Mutating a nanobody against a Paenibacillus HicA family toxin

The target was a HicA family toxin from a type II toxin-antitoxin system of Paenibacillus, or possibly one domain of it: MAACDPWKYTNVTGEVFRTLRSLAQKEGFHIPNAPSGEFSIRKGGMSLNFHYSWNQNNGGLTITCLKKPSLIGCPMVKGIADQILRQSGGRPA

The starting binder was a nanobody: QVQLQESGGGLVQAGGSLRLSCAASGSYDRILSVDWDRQAPGKQRELVATIFKGGLTMYADSVKGRFTISRDNAKNTVYLQMNSLKPEDTAVYYCNANVELPSGSQRDYWGQGTQVTVSS

Here is the predicted structure of the unmutated complex.
């Protein structure tokens, strides 16, 4: 069961996805080089866990927060996802 | 080890601005994130803003659009710019650094806090 409702983005081309992975690596977390997978962000001895699913054909990307600390609300976590997607060239759906 | 010193608190009128600073000393390069938390009397401590090692930020809904967290790596300092202050922002503000130890485990370091008082 996911901790938050899924977030959807558009315009996620191969270039955008590559940039997204590069930006994530700068933060110290690793998004797999695959159309779907999981990744984590560590925070205060706890982690935020995510699943993503990327449709390369239409540029759609869905990100789902699977696990988060209770201290961190879903709007706060969405802020992280929105930032990295915008920086990479994606757009909220 | 990391030592944190907050500064920049004070008394300000509603609608005013303050800039808080959190200066870090010690092993700066192992800091994964810096938070600003606040605690008003009789209330639970609340996460206000976070800046991650790579520059991503988070904000509590109550401060989004009014507060900005930023970092100056040359000075090993994290800032909280607080604009459009409200009496509800009155609290002791704490910075917290989350640090990755050589073992791979994580440890939190806290400053002693700086008082922000917003008069109506």

The site had a basic edge, where target Ile41, Arg42 and Lys43 ran along a strand into a loop at Gly44 and Gly45. Nearby lay target Glu27, on a helix, and a largely hydrophobic surface including Ile72, Met76 and Ile80. Residues are numbered sequentially along each chain, not by an antibody scheme. Nothing here was measured; all structures and outcomes were predicted.

In the starting design, the binder's CDR2 loop hydrogen bonded to target Glu27 through the backbone of Gly54, Gly55 and Leu56, while its Phe52 and Met58 rested against target Ile80. Asp35 in CDR1 formed a salt bridge with target Lys43, and CDR3 lay over the target's glycine loop.

The first variant, Asp35Tyr + Leu56Pro, came out far behind the starting design in the prediction. It could not be placed reliably on the target, so its contacts are unknown. Tyrosine lacks the charge that had paired with target Lys43. Proline has no backbone NH to donate, and it replaced a leucine that had both hydrogen bonded to target Glu27 and leaned on Phe29. Either change could have been responsible.

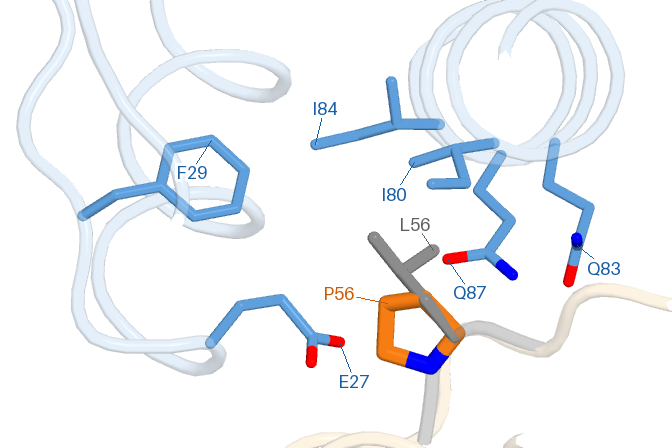
Leu56Pro is laid onto the earlier pose near target Glu27, Phe29 and Ile80, with the old side chain gray, the new one orange and target residues blue. Dashes in these pictures mark polar contacts in a single prediction; only those that persist from model to model count as bonds in the text.

With Glu100Asp + Gln106His, predicted affinity increased. Binder Glu100 in CDR3 had made no lasting contact, whereas the shorter aspartate formed a salt bridge with target Arg42. Like the glutamine before it, His106 lay against target Arg42 and Gly45, keeping the hydrogen bond to the Gly44 backbone but not the one to Gly45. Binder Asn98 also gained a hydrogen bond to target Lys43. A better placed charge is a plausible explanation, though neither mutation was tried alone. Both were carried forward.

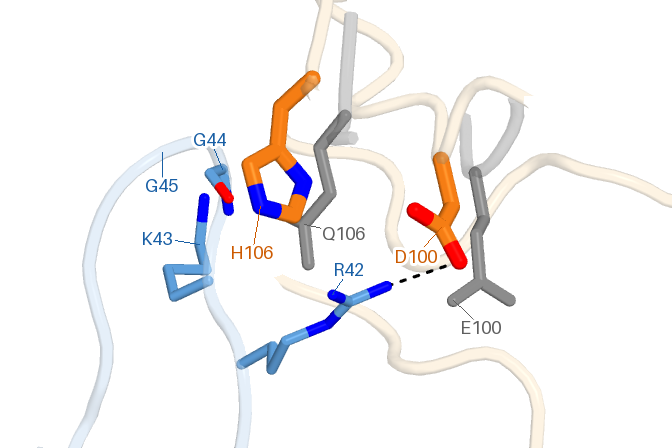
Glu100Asp + Gln106His is shown with target Arg42, Lys43, Gly44 and Gly45.

Asp35Phe + Tyr59Leu gave much weaker predicted binding than the best design so far, and no trustworthy pose. Binder Tyr59 had only grazed target Met76, so suspicion falls more naturally on position 35, where a bulky, nonpolar ring replaced the partner of target Lys43. Still, Tyr59 may have supported the nanobody's own structure.

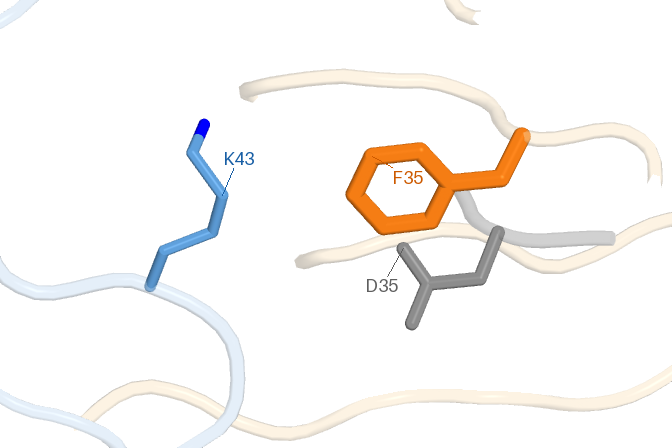
Asp35Phe is shown with target Lys43.

Met58Tyr + Asn98Thr was expected to hurt badly, and the binder's position became uncertain. Its flexible Met58 had fitted against target Ile72, Met76 and Ile80, a surface that may not accommodate a rigid ring with a polar tip. In CDR3, threonine may have failed to reproduce the asparagine's hydrogen bond to target Lys43 and its contact with Gly44.

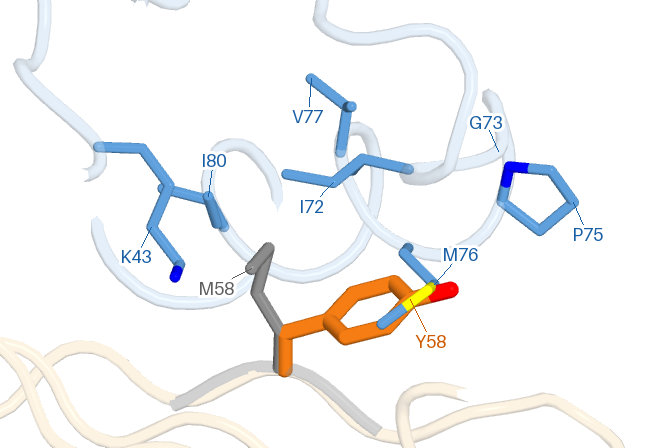
Met58Tyr is laid onto the earlier pose near target Ile72, Met76 and Ile80.

Predicted affinity decreased sharply with Tyr59Phe + Asp100Pro. Phenylalanine brushed target Met76 just as tyrosine had, but proline gave up the salt bridge with target Arg42. Binder Asn98 also lost target Lys43 and Gly44, and binder Met58 lost target Ile72, although binder Asp108 now reached Gly44. Proline may have both removed a useful charge and reshaped CDR3.

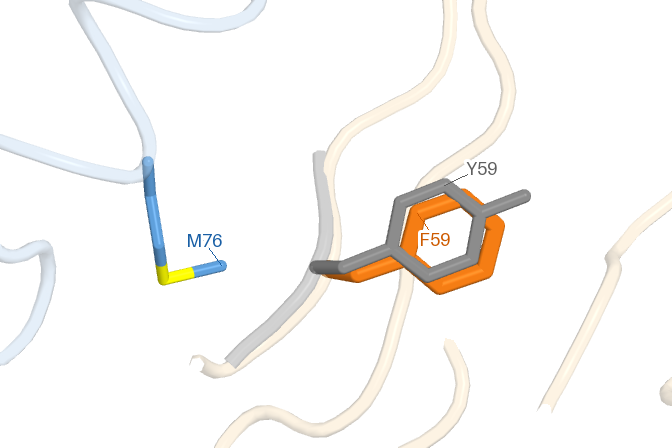
Tyr59Phe is shown with target Met76.

Gly54Gln, on its own, fell far behind in the prediction and left no dependable model of the complex. Binder Gly54 had hydrogen bonded to target Glu27 through its backbone. Glutamine has the same backbone atoms, but glycine can adopt angles that strain other residues, and this part of CDR2 probably needed that freedom or lacked room for a side chain.

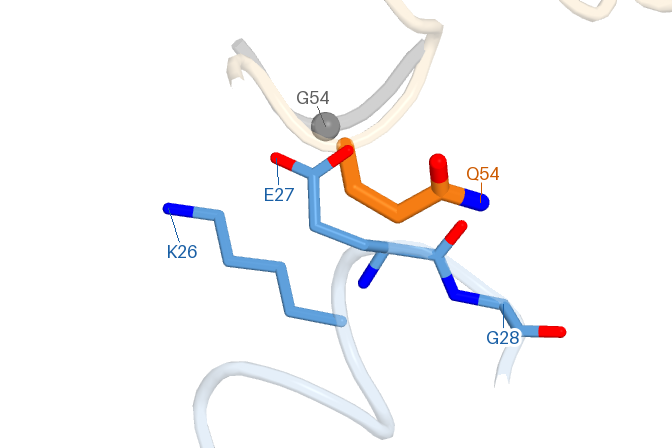
Gly54Gln is laid onto the earlier pose beside target Lys26, Glu27 and Gly28.

For Gly54His + Tyr59Val, predicted binding was far weaker, and the new contacts could not be established. Valine may have contributed, but the result agreed with the idea that the binder needed glycine at position 54 to present its backbone to target Glu27.

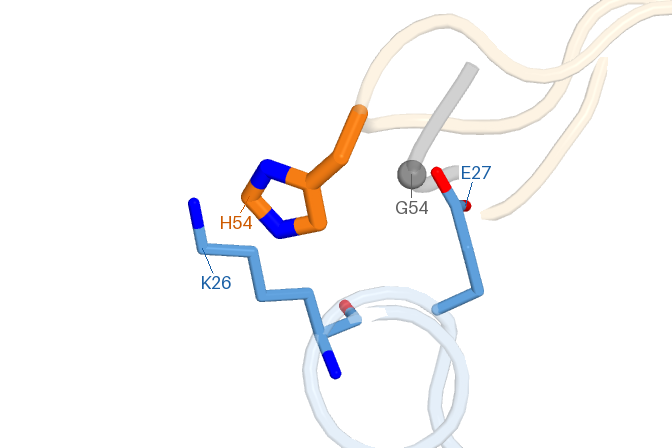
Gly54His is shown with target Lys26 and Glu27.

Ser33Thr + Gly55Arg came out behind in the prediction. In CDR1, threonine pressed against target Lys43, which serine had only skimmed in the best design so far, and binder Arg55 kept the backbone hydrogen bond to target Glu27 without adding a salt bridge. Binder Leu56 gained contact with target Ile80, while binder Asn98 lost its hydrogen bond to Lys43. That loss, or strain from replacing a glycine, may have outweighed the extra packing.

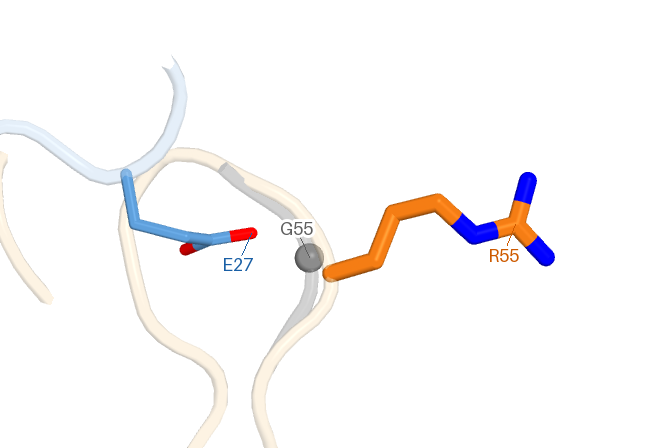
Gly55Arg is shown with target Glu27.

Phe52Trp + Asn98Asp made predicted binding stronger. Tryptophan retained the phenylalanine's packing against target Ile41, Lys43 and Ile80 and added a hydrogen bond to the Arg42 backbone, something its ring NH makes possible. Binder Asp98 stayed against target Gly44 and exchanged the hydrogen bond to Lys43 for a salt bridge with Arg42. Binder Leu32 and Leu56 also gained contact with target Arg42 and Ile80, respectively. Each mutation added polar chemistry to a similar shape, and either could explain the gain. This became the best design so far.

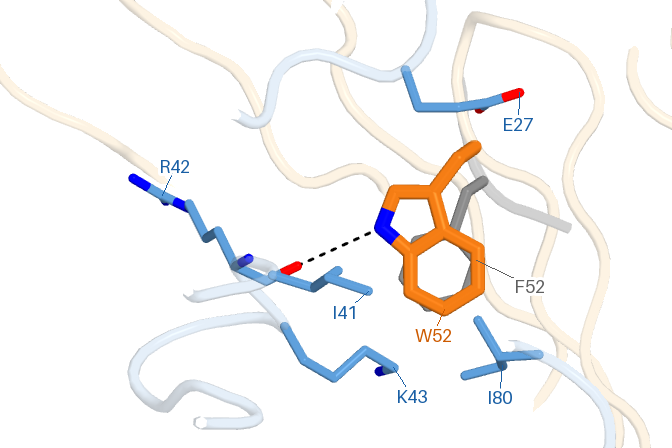
Phe52Trp is shown with target Ile41, Arg42, Lys43 and Ile80.

Thr50Leu + Lys53Ser lowered predicted affinity. In CDR2, leucine touched target Lys43 as threonine had, and serine replaced the lysine's packing against target Glu27 with hydrogen bonds to the backbone of Lys26 and Glu27. Other contacts appeared, including some with target Phe29, but binder Trp52 lost target Lys43 and binder Leu32 lost target Arg42. The new contacts were apparently a poor trade for packing along the strand, or for a positive charge near Glu27.

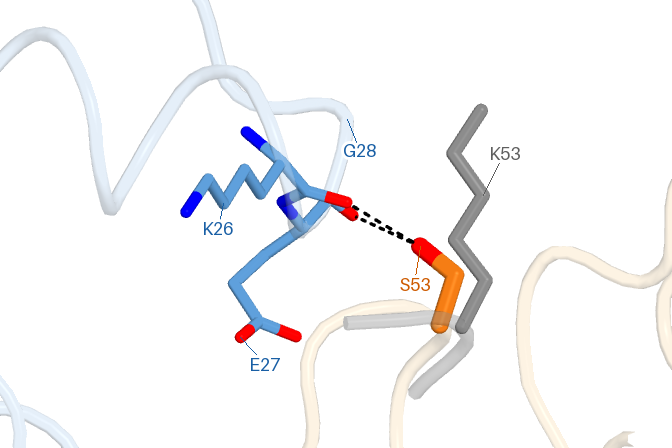
Lys53Ser is shown with target Lys26, Glu27 and Gly28.

Lys53Asn + Asp98Ser was expected to hurt. Asparagine scarcely reached target Glu27, and serine lost the salt bridge with target Arg42 and most of the contact with Gly44. Binder His106 also came away from Arg42, while binder Arg30 now sat close to it, suggesting that some attraction had given way to repulsion.

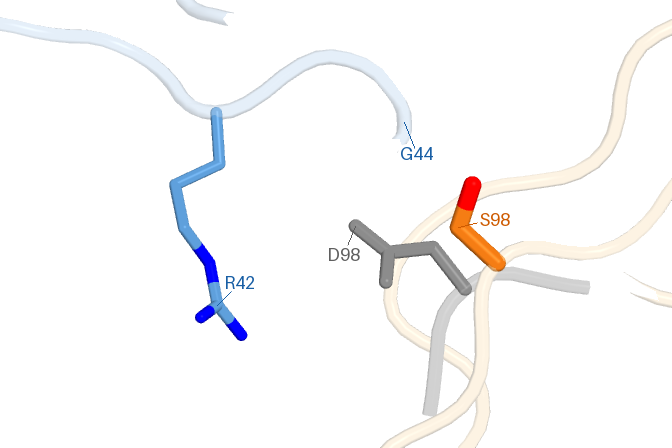
Asp98Ser is shown with target Arg42 and Gly44.

Leu32His came out ahead in the prediction and was kept. This CDR1 residue lay against target Arg42 both before and after, so the contacts do not explain the gain, although it belongs to this mutation alone. A flat, polar ring may simply be a better neighbor for arginine than leucine is.

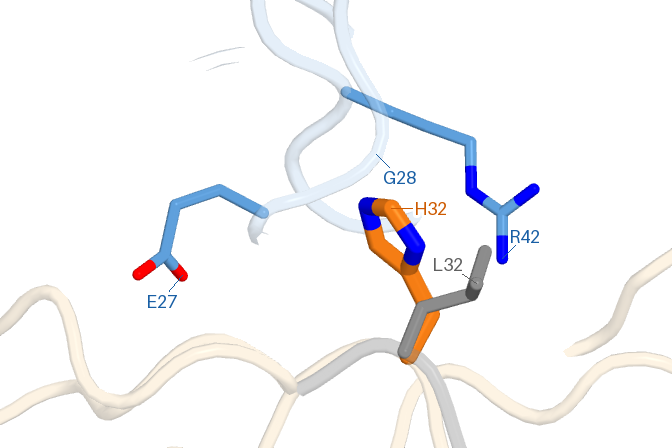
Leu32His is shown with target Glu27, Gly28 and Arg42.

Thr50Glu caused a large decrease in predicted affinity, with no convincing placement of the binder. Its Thr50 had rested against target Lys43, so an acid might seem a natural partner. However, binder Asp35 already paired with that lysine, and a longer, charged side chain may have crowded the spot or repelled the aspartate.

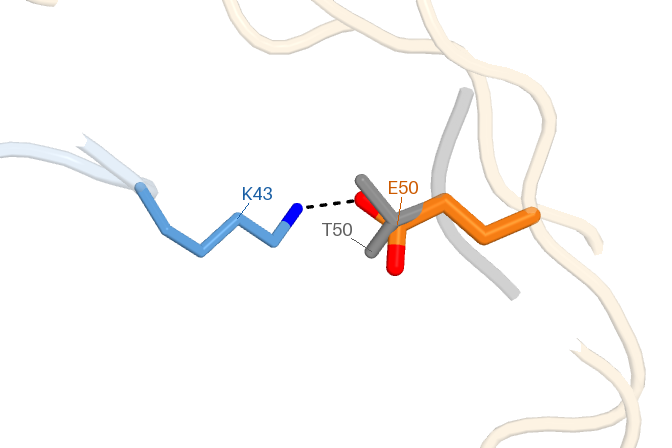
Thr50Glu is shown with target Lys43.

With Asp35Asn + Asp98Trp, predicted binding was much weaker and the pose was unresolved. The variant removed acids that had paired with target Lys43 and Arg42. It also put a large ring where binder Asp98 had fitted against target Gly44 and hydrogen bonded to its backbone. Lost charge and added bulk cannot be separated here.

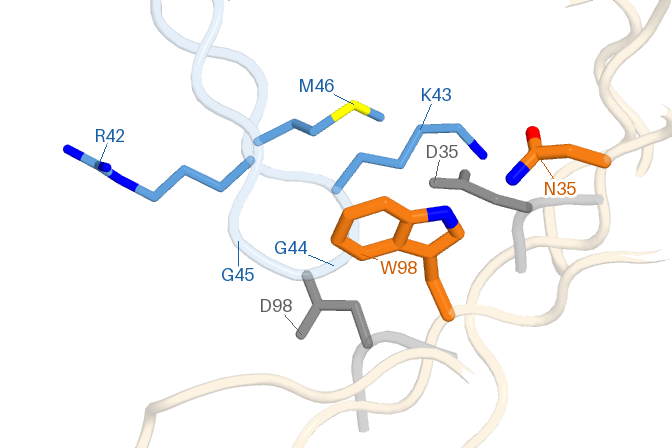
Asp35Asn + Asp98Trp is shown with target Arg42, Lys43, Gly44 and Gly45.

Trp52Ile + Gly55Gln landed far behind in the prediction. Isoleucine made only glancing contact with target Ile41, Lys43 and Ile80, and the hydrogen bond to the Arg42 backbone was gone. Binder Gln55 lay against target Glu27, but neither it nor Leu56 kept a backbone hydrogen bond to that residue. CDR2 seemed to have loosened on both the strand and the helix.

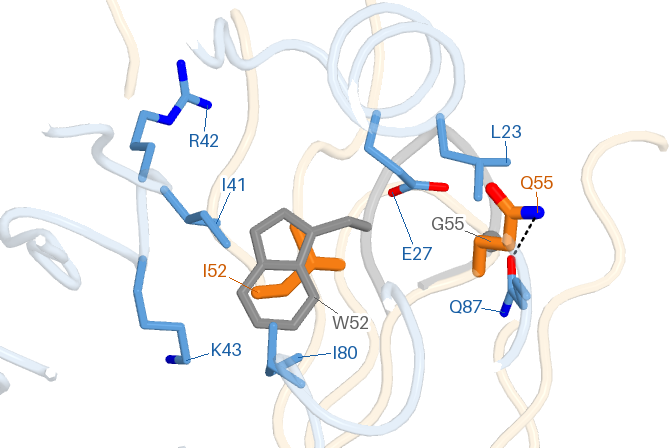
Trp52Ile + Gly55Gln is shown with target Glu27, Ile41, Arg42, Lys43 and Ile80.

Asp35Ser + Asp100Asn left predicted affinity about the same and was not carried forward. The salt bridges with target Lys43 and Arg42 both became hydrogen bonds. Binder His32 gained contact with target Gly28 and a hydrogen bond to the Arg42 backbone, and binder Leu47 took over from Thr50 against target Lys43. Charge at positions 35 and 100 therefore seemed dispensable when small polar residues kept the same partners, perhaps with help from these adjustments.

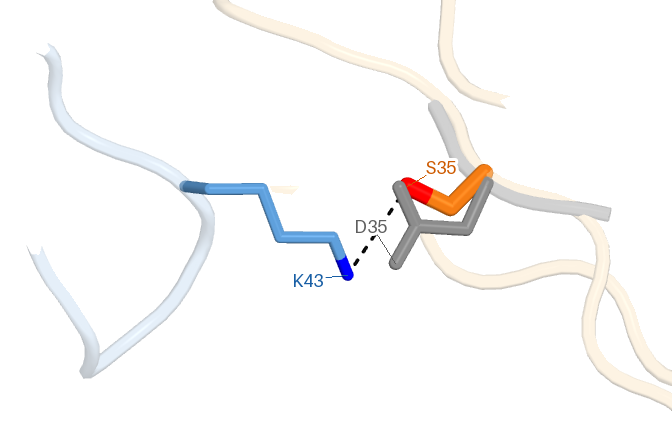
Asp35Ser is shown with target Lys43.

The best design overall carried Leu32His + Phe52Trp + Asn98Asp + Glu100Asp + Gln106His. Its interface was modelled with confidence, and its predicted binding was far stronger than that of the starting design.

Its sequence was: QVQLQESGGGLVQAGGSLRLSCAASGSYDRIHSVDWDRQAPGKQRELVATIWKGGLTMYADSVKGRFTISRDNAKNTVYLQMNSLKPEDTAVYYCNADVDLPSGSHRDYWGQGTQVTVSS

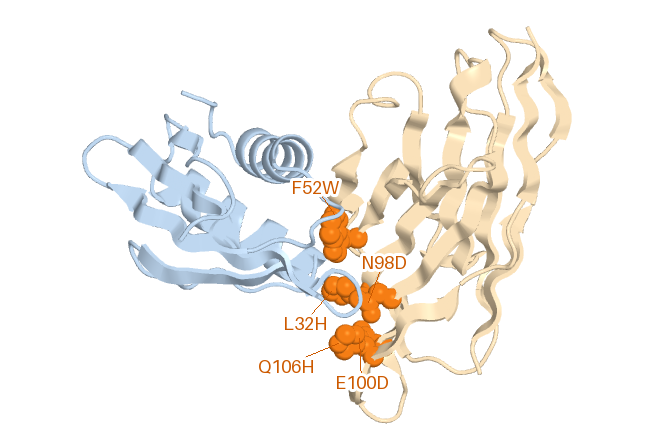
The whole final complex is shown with the target pale blue, the binder pale orange and the side chains that differ from the start as orange spheres.

Against this target, the predictions favor a binder that surrounds Arg42 and Lys43 with compact polar side chains. For target Arg42, that means aspartates at binder positions 98 and 100 and histidines at 32 and 106, of which only His32 was tested alone. For target Lys43, it means aspartate at binder position 35, although serine there was tolerated together with asparagine at 100. In CDR2, the predictions favor tryptophan at 52 to span the target's strand and Ile80, glycines at 54 and 55 to present backbone to target Glu27, and keeping Lys53 beside that glutamate and Leu56 and Met58 on the hydrophobic surface.

The clearest things to avoid are glutamine in place of binder Gly54 and glutamate at position 50. With less certainty, because they came in paired mutations, the predictions also disfavor aromatic rings at 35, 58 or 98, proline at 56 or 100, and a smaller aliphatic residue at 52.